Shaping a nanobody against the DNA repair protein Vsr

Vsr is a bacterial endonuclease that nicks DNA at T:G mismatches to start their repair. The nanobody's site on it spanned helices, strands and loops, mixing aromatic and aliphatic side chains with charged ones.

Target sequence: MSRQNSRDTAPEVAVRRLLYATGLRYRVNVPVPGMPRRTIDIVFPKAKIAVFLDGCFWHGCPEHATQPKANAEWWRAKLDKNIARDQETTEHLREAGWMVLRYWEHEVPAAVAEDVRSTILRQRSGK

Starting nanobody: QVQLQESGGGLVQAGGSLRLSCAASGSTSNIIVMGWYRQAPGKQRELLASITMDGITAYADSVKDRFTISRDNAKNTVYLQINSLKPEDTAVYYCNSLLRGSRGQYEDYWGQGTQVTVSS

Structure prediction before any mutation:
């Protein structure tokens, strides 16, 4: 029996369930237009809202998990590289007219879902 | 907005120790890492130690045997224990926090710094 989705994490599934329960419809794991190796976790196409649920990359660093503690310069360079990648993706989407929301996977799913919902409602009322 | 308040600096003789404190206030739930830096006159600011919100620490090689970073989650406070101090440790010590907001922006906040002076 295969897993339903090997990429779904419990936090991601929790946020999506809450959004779906409020009547919102979305697509998942959509490639970024113009950056096909990068994916958007949750997309609202009509509203042009892209939502990222980011893992805490300081938790999941492969070198940190398998090696003695990294020195401060090396660790900060890895962090800055991840930051630059996130910023590049965010700027790209915003230049293409998307609103970009980013949350950590460790945030409370109900709070994330409510912030996404309220953002969509504010955008609609601004039209 | 996060505000950082450093304390614990001062004048100390070589071989002595100090414990620096950095209390964070404001929107602290968005902090991902806090760190200690120092800057001596005419030198570039250097990273000494960092700690993530889940307790992962890293140190500059120059200080790893003498300095220890730690955190008190209940008080949003980060400490730097600095031991076996040498005259070359004389500098202004800065606390830093790195945050990411819900709109994906990354922001660094800095304290005003605390002076550490080590006499021979």
């Amino acid at each position: 029996m295969s897993r339903q989705n090997s990429r779904d994490t419990a936090p991601e599934v929790a946020v999506r369930r809450l959004l779906y329960a409020t009547g919102l419809r979305y697509r998942v794991n959509v490639p970024v237009p113009g950056m096909p190796r990068r994916t958007i976790d949750i997309v609202f196409p009509k509203a042009k809202i892209a939502v990222f649920l980011d893992g805490c990359f300081w938790h999941g660093c492969p070198e940190h998990a398998t090696q003695p503690k990294a020195n401060a310069e090396w660790w900060r360079a890895k962090l800055d590289k991840n930051i630059a990648r996130d910023q590049e993706t965010t700027e790209h989407l915003r230049e293409a007219g998307w609103m970009v929301l980013r949350y950590w996977e460790h945030e409370v799913p109900a709070a994330v879902a409510e912030d996404v919902r309220s953002t969509i409602l504010r955008q609609r009322s601004g039209k | 907005q996060v505000q950082l308040q450093e304390s614990g600096g001062g004048l100390v003789q070589a071989g002595g120790s100090l414990r620096l404190s950095c209390a964070a206030s404001g929107s602290t739930s968005n902090i991902i890492v806090m760190g200690w830096y120092r800057q001596a006159p005419g030198k570039q600011r250097e990273l000494l130690a960092s700690i993530t919100m889940d307790g992962i620490t890293a140190y500059a090689d120059s200080v790893k045997d003498r300095f220890t970073i730690s955190r008190d989650n209940a008080k949003n406070t980060v400490y730097l224990q600095i031991n076996s101090l040498k005259p070359e440790d004389t500098a202004v010590y800065y606390c830093n926090s790195l945050l990411r907001g819900s709109r994906g922006q990354y922001e660094d906040y800095w304290g005003q710094g605390t002076q550490v002076t080590v006499s021979s």

All structures and outcomes here were computed, and none was confirmed by experiment. Each mutant was built on the best design so far, the baseline, and compared with it. Numbering runs sequentially along each chain, without an antibody scheme, and residues are the nanobody's unless assigned to the target.

1. p.Thr57Val + p.Ser102Arg was predicted to boost binding greatly and became the baseline. In CDR3, Arg102 kept serine's backbone hydrogen bond with target Arg102, while adding packing against target Tyr103 and salt bridges to target Glu107 and Asp115. These probably mattered more than CDR2's Val57, which only grazed the target, though neither mutation was tested alone.

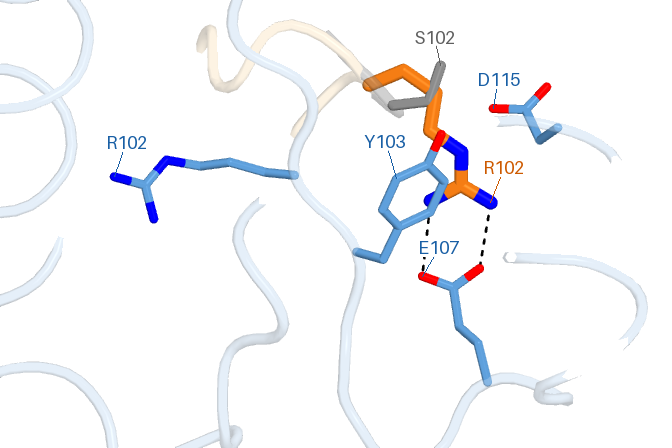
p.Ser102Arg, with the old side chain gray, the new one orange, and target Arg102, Tyr103, Glu107 and Asp115 blue. These views use one predicted model apiece and draw its polar contacts as dashes; a bond that most other predictions lack is treated as absent in the text.

2. p.Ile32Arg + p.Tyr59Phe was a far poorer predicted binder and could not be placed reliably. CDR1's Ile32 had rested against target Trp58 and Trp104, a hydrophobic setting that may not suit a charge. CDR2's Tyr59 had shared a backbone hydrogen bond with target Ala72.

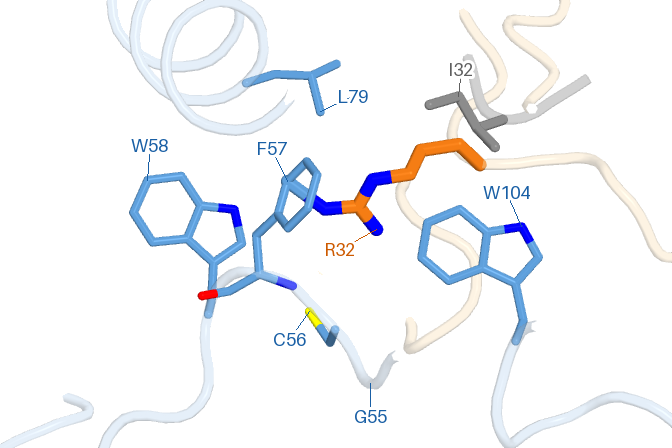
p.Ile32Arg near target Trp58, Leu79 and Trp104.

3. With p.Ile56Tyr + p.Arg100Leu + p.Arg103Leu + p.Gly104Ser, the modelled interface deteriorated sharply, leaving no dependable pose. Leucine could not replace the salt bridge from CDR3's Arg100 to target Asp54, one plausible cause among several.

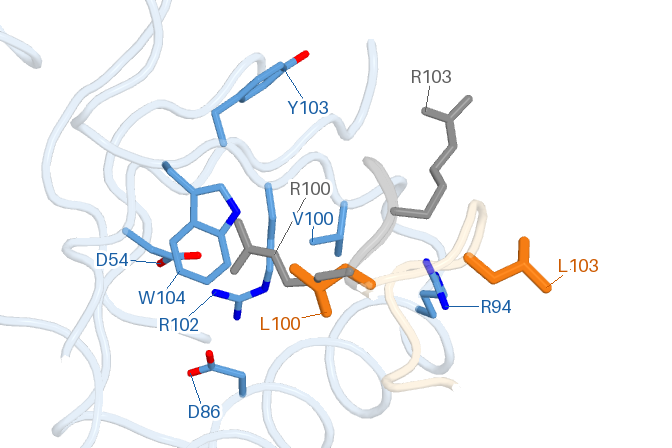
p.Arg103Leu + p.Arg100Leu, overlaid on the baseline pose, near target Asp54, Arg94 and Trp104.

4. p.Ala58Gly + p.Tyr59Trp + p.Arg100Tyr + p.Gly104Asp was predicted to diminish binding severely. No convincing complex emerged. The mutant lacked both the charge that had paired with target Asp54 and the Ala58 methyl group beside target Ala72, and either loss may have contributed.

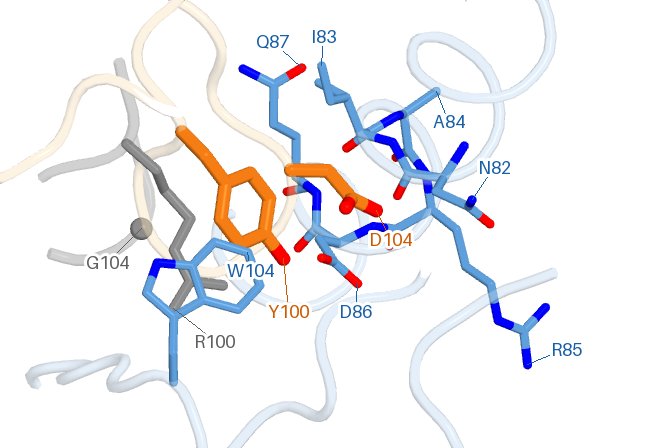
p.Arg100Tyr + p.Gly104Asp, overlaid on the baseline pose, near target Asp86, Gln87 and Trp104.

5. p.Val57Thr + p.Arg103Tyr + p.Glu107Ala was a better predicted binder and was carried forward. CDR3's Tyr103 preserved the backbone hydrogen bond to target Arg94 and the packing against target Leu101. Removing a positive charge near target Arg94 and Arg122 may have eased repulsion. Neither the restored Thr57 nor Ala107 made steady contact, but their share was not isolated.

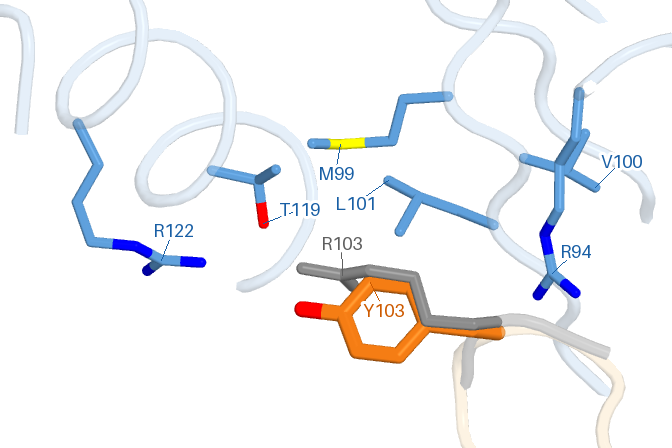
p.Arg103Tyr beside target Arg94, Leu101 and Arg122.

6. After p.Asp54Leu + p.Thr57Met + p.Tyr59Arg + p.Tyr103His, the modelled interface deteriorated greatly. The nanobody shifted, and positions 54, 59 and 103 lost their hydrogen bonds to target His59, Ala72 and Arg94, respectively. Hydrophobic contacts elsewhere also disappeared, and the new contacts of His103 apparently could not compensate.

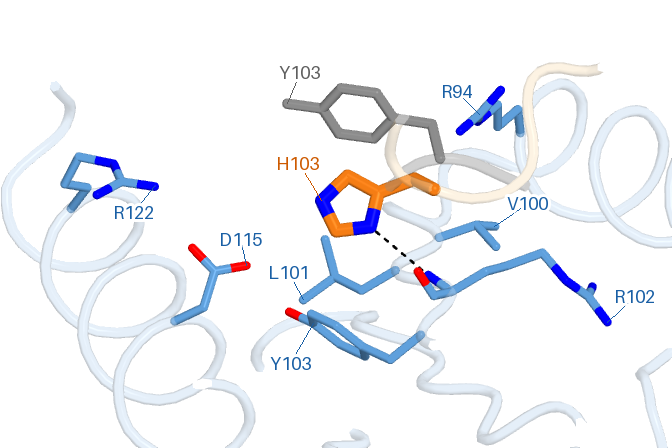
p.Tyr103His with target Arg94, Leu101, Arg102 and Tyr103.

7. p.Thr52Trp + p.Tyr106Trp was a poorer predicted binder. Both rings reached further: CDR2's Trp52 added target His59, Trp75 and Leu79, and CDR3's Trp106 added target Trp104. However, Asp54 lost its hydrogen bond to target His59, suggesting that the extra bulk disturbed the fit.

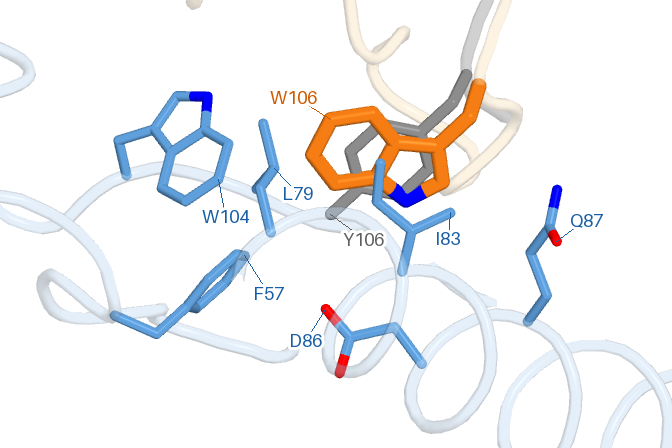
p.Tyr106Trp beside target Ile83, Gln87 and Trp104.

8. p.Val33Leu + p.Met34Thr + p.Gln105Asp left predicted binding about the same and was not kept. CDR3's Asp105 formed a salt bridge with target Arg94, which glutamine had only brushed. In CDR1, Leu33 made glancing contacts and Thr34 no steady ones.

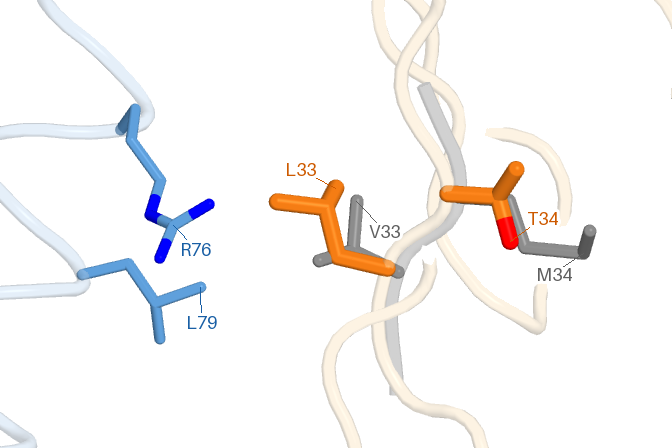
p.Val33Leu + p.Met34Thr with target Arg76 and Leu79.

9. p.Ala58Ser + p.Tyr59Val + p.Gly101Lys was predicted to diminish binding drastically, with no trustworthy placement. The CDR2 mutations may have unsettled the segment lying against target Ala72 and Trp75, while Lys101 may have brought an unwelcome charge toward target Arg102.

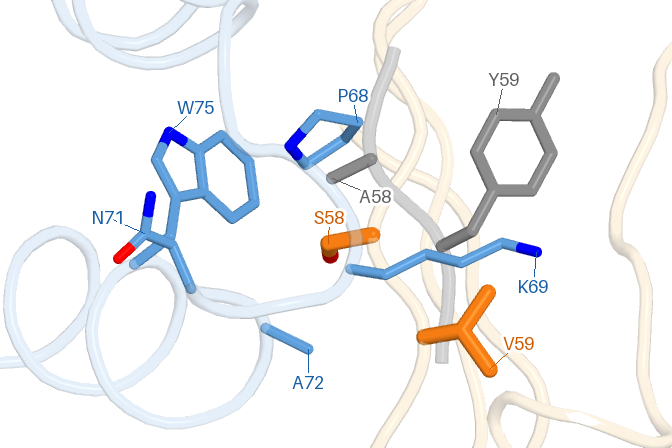
p.Ala58Ser + p.Tyr59Val near target Lys69, Ala72 and Trp75.

10. p.Ile32Val + p.Thr52Ser + p.Thr57Ile + p.Ala58Met gave a poorer predicted binder. The shorter Val32 retained target Trp104 but lost target Trp58, whereas Met58 gained target Trp58 and Ala70. Thinner packing at position 32 or crowding at 58 could explain the decline.

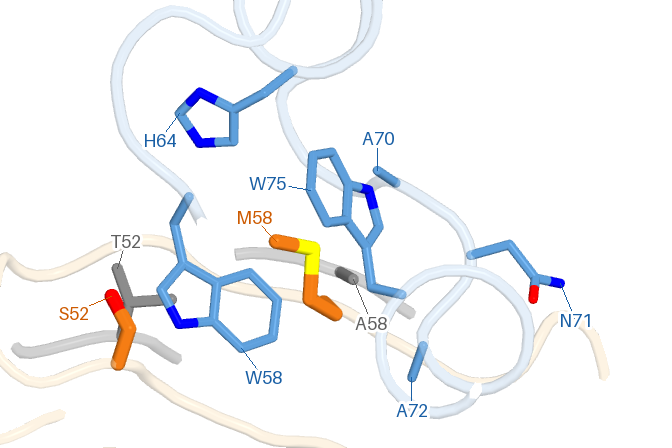
p.Ala58Met + p.Thr52Ser among target Trp58, Ala70, Ala72 and Trp75.

11. With p.Arg100Phe + p.Tyr106Leu, the modelled interface deteriorated severely and the pose became uncertain. Phenylalanine could not form the salt bridge to target Asp54, and leucine lacked the ring that had lain against target Ile83 and Gln87. Both losses may have mattered.

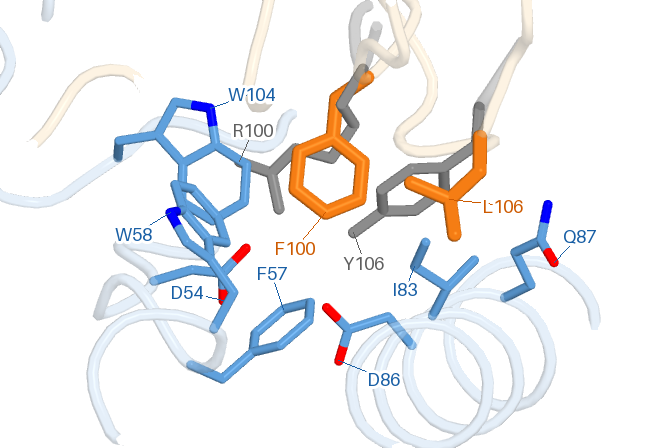
p.Arg100Phe + p.Tyr106Leu, overlaid on the baseline pose, near target Asp54, Ile83 and Gln87.

12. p.Val33Leu + p.Thr52Ser + p.Gln105Asp was a comparable predicted binder, so the baseline stayed. Ser52 added a hydrogen bond to target Trp58, and Asp105 again paired with target Arg94. Such polar contacts may only have repaid the cost of displacing water.

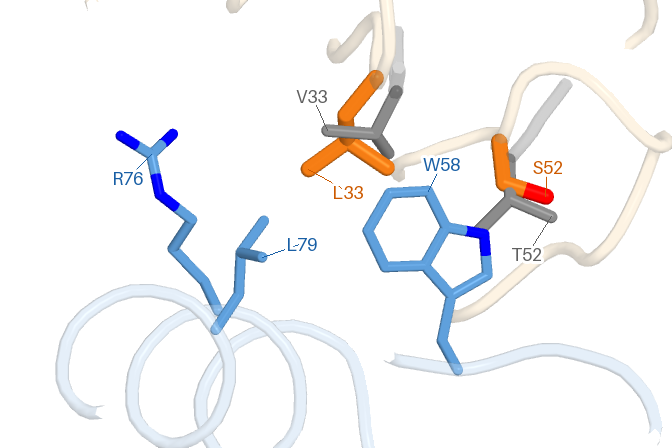
p.Thr52Ser + p.Val33Leu with target Trp58, Arg76 and Leu79.

13. p.Arg102Pro + p.Tyr103Phe was predicted to diminish binding. Proline, with neither a backbone NH nor a charge, lost the hydrogen bonds to target Arg102 and the salt bridges to target Glu107 and Asp115. That seemed the likelier cause, although Phe103 also lost its packing against target Leu101.

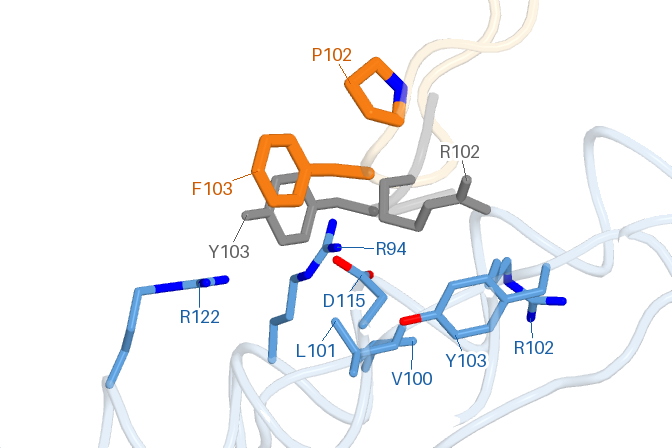
p.Arg102Pro + p.Tyr103Phe along target Leu101, Arg102, Tyr103 and Asp115.

14. p.Tyr59Met + p.Tyr106Leu was a much poorer predicted binder, without a credible pose. It removed aromatic rings from separate parts of the interface, near target Ala72 and target Ile83. Their individual costs could not be separated.

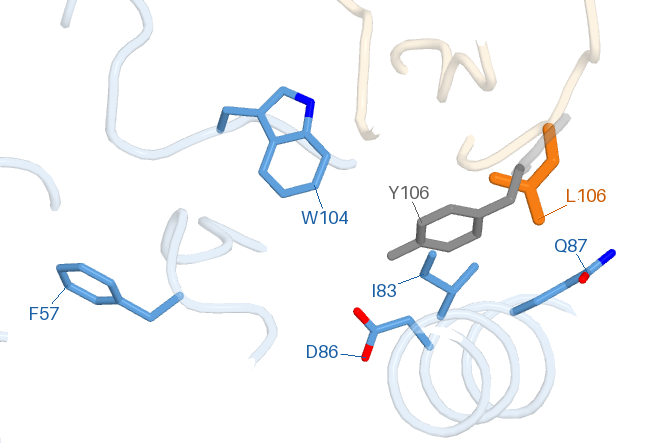
p.Tyr106Leu near target Ile83, Asp86 and Gln87.

15. With p.Val33Leu + p.Met34Thr + p.Gly101Asn + p.Gln105Asp, the modelled interface improved, giving a new baseline. Asp105 paired with target Arg94 and Leu98 reached target Ile83, but both had also happened in mutant 8, which lacked only p.Gly101Asn. That CDR3 mutation therefore made the difference in this combination. Contacts did not explain why, since Asn101, like glycine, merely skimmed target Arg102; it may have steadied the loop.

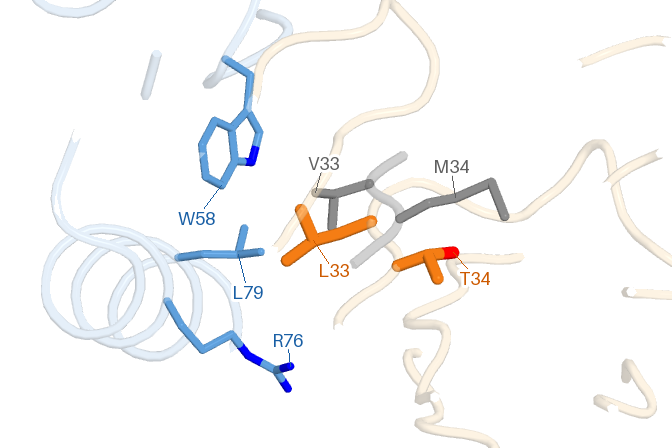
p.Val33Leu + p.Met34Thr with target Trp58, Arg76 and Leu79.

16. p.Leu98Ser + p.Tyr103His + p.Gly104Asn + p.Asp108Trp was predicted to diminish binding greatly. CDR3 gave up Leu98's packing against target Leu79 and Ile83, along with Asp108's salt bridge to target Arg76. New hydrogen bonds from Ser98, His103 and Asn104 were apparently a poor exchange.

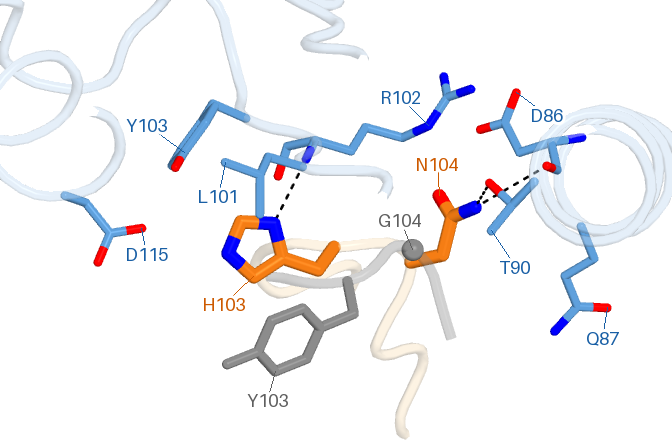
p.Tyr103His + p.Gly104Asn near target Asp86, Thr90 and Arg102.

17. p.Leu33His + p.Asn96Asp + p.Asn101Thr made little difference to predicted binding and was set aside. His33 settled against target Leu79, and CDR3's Asp96 formed a salt bridge with target Arg76. Lost CDR2 contacts with target His59, Lys69 and Ala70 may have cancelled these gains.

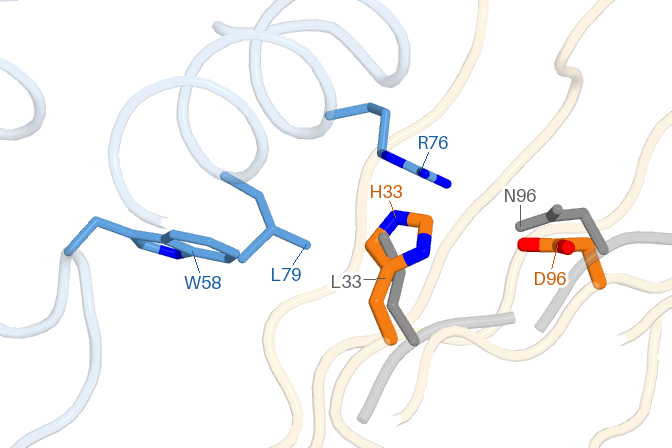
p.Leu33His + p.Asn96Asp beside target Trp58, Arg76 and Leu79.

18. After p.Thr52Leu + p.Asn96Asp, the modelled interface held level and the baseline remained. Leu52 extended its packing from target Trp58 to target Phe57 and Trp75, while Asp96 paired with target Arg76. The same CDR2 contacts vanished as in mutant 17, suggesting a similar trade.

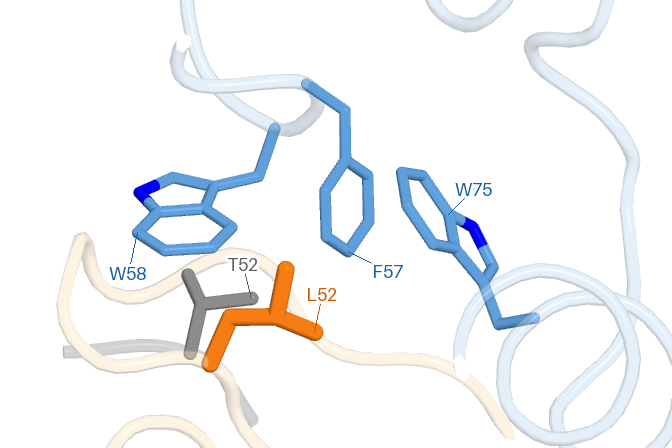
p.Thr52Leu among target Phe57, Trp58 and Trp75.

The best design was mutant 15, a far better predicted binder than the start, with a confidently modelled interface. It carried p.Val33Leu + p.Met34Thr + p.Gly101Asn + p.Ser102Arg + p.Arg103Tyr + p.Gln105Asp + p.Glu107Ala.

Final nanobody: QVQLQESGGGLVQAGGSLRLSCAASGSTSNIILTGWYRQAPGKQRELLASITMDGITAYADSVKDRFTISRDNAKNTVYLQINSLKPEDTAVYYCNSLLRNRYGDYADYWGQGTQVTVSS

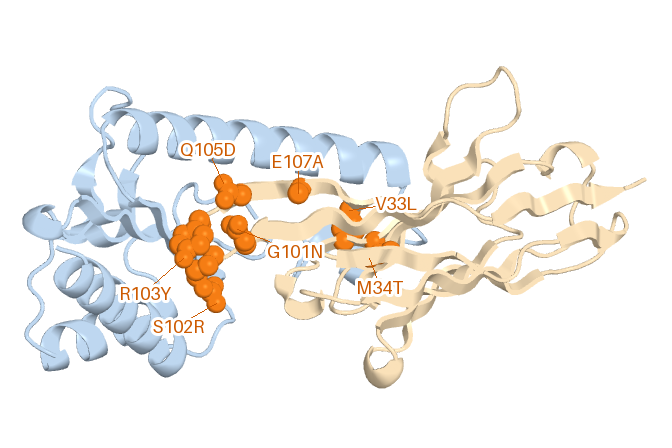
The final complex, with Vsr pale blue, the nanobody pale orange, and side chains that differ from the start as orange spheres.

Against Vsr, the predictions favored a CDR3 that matched the target's charges: Arg100 opposite target Asp54, Asp108 opposite target Arg76, and Arg102 reaching target Asp115 while its backbone paired with a target strand. Asp105 complemented target Arg94, though it brought no clear gain without Asn101. Aliphatic Leu98 and aromatic Tyr106 covered the helix around target Ile83, and uncharged Tyr103 lay against target Leu101. Outside CDR3, the favored design kept hydrophobic Ile32 on target Trp104, Asp54 hydrogen-bonded to target His59, and small Ala58 with aromatic Tyr59 beside target Ala70 and Ala72.

The predictions argued against replacing Tyr59 or Arg100, or putting leucine at 106, since every such mutant fared far worse, although always alongside other mutations. Combinations with proline at 102, arginine at 32, or tryptophans at 52 and 106 were also disfavored. Extra contacts tended not to improve predicted binding when established ones were lost in exchange.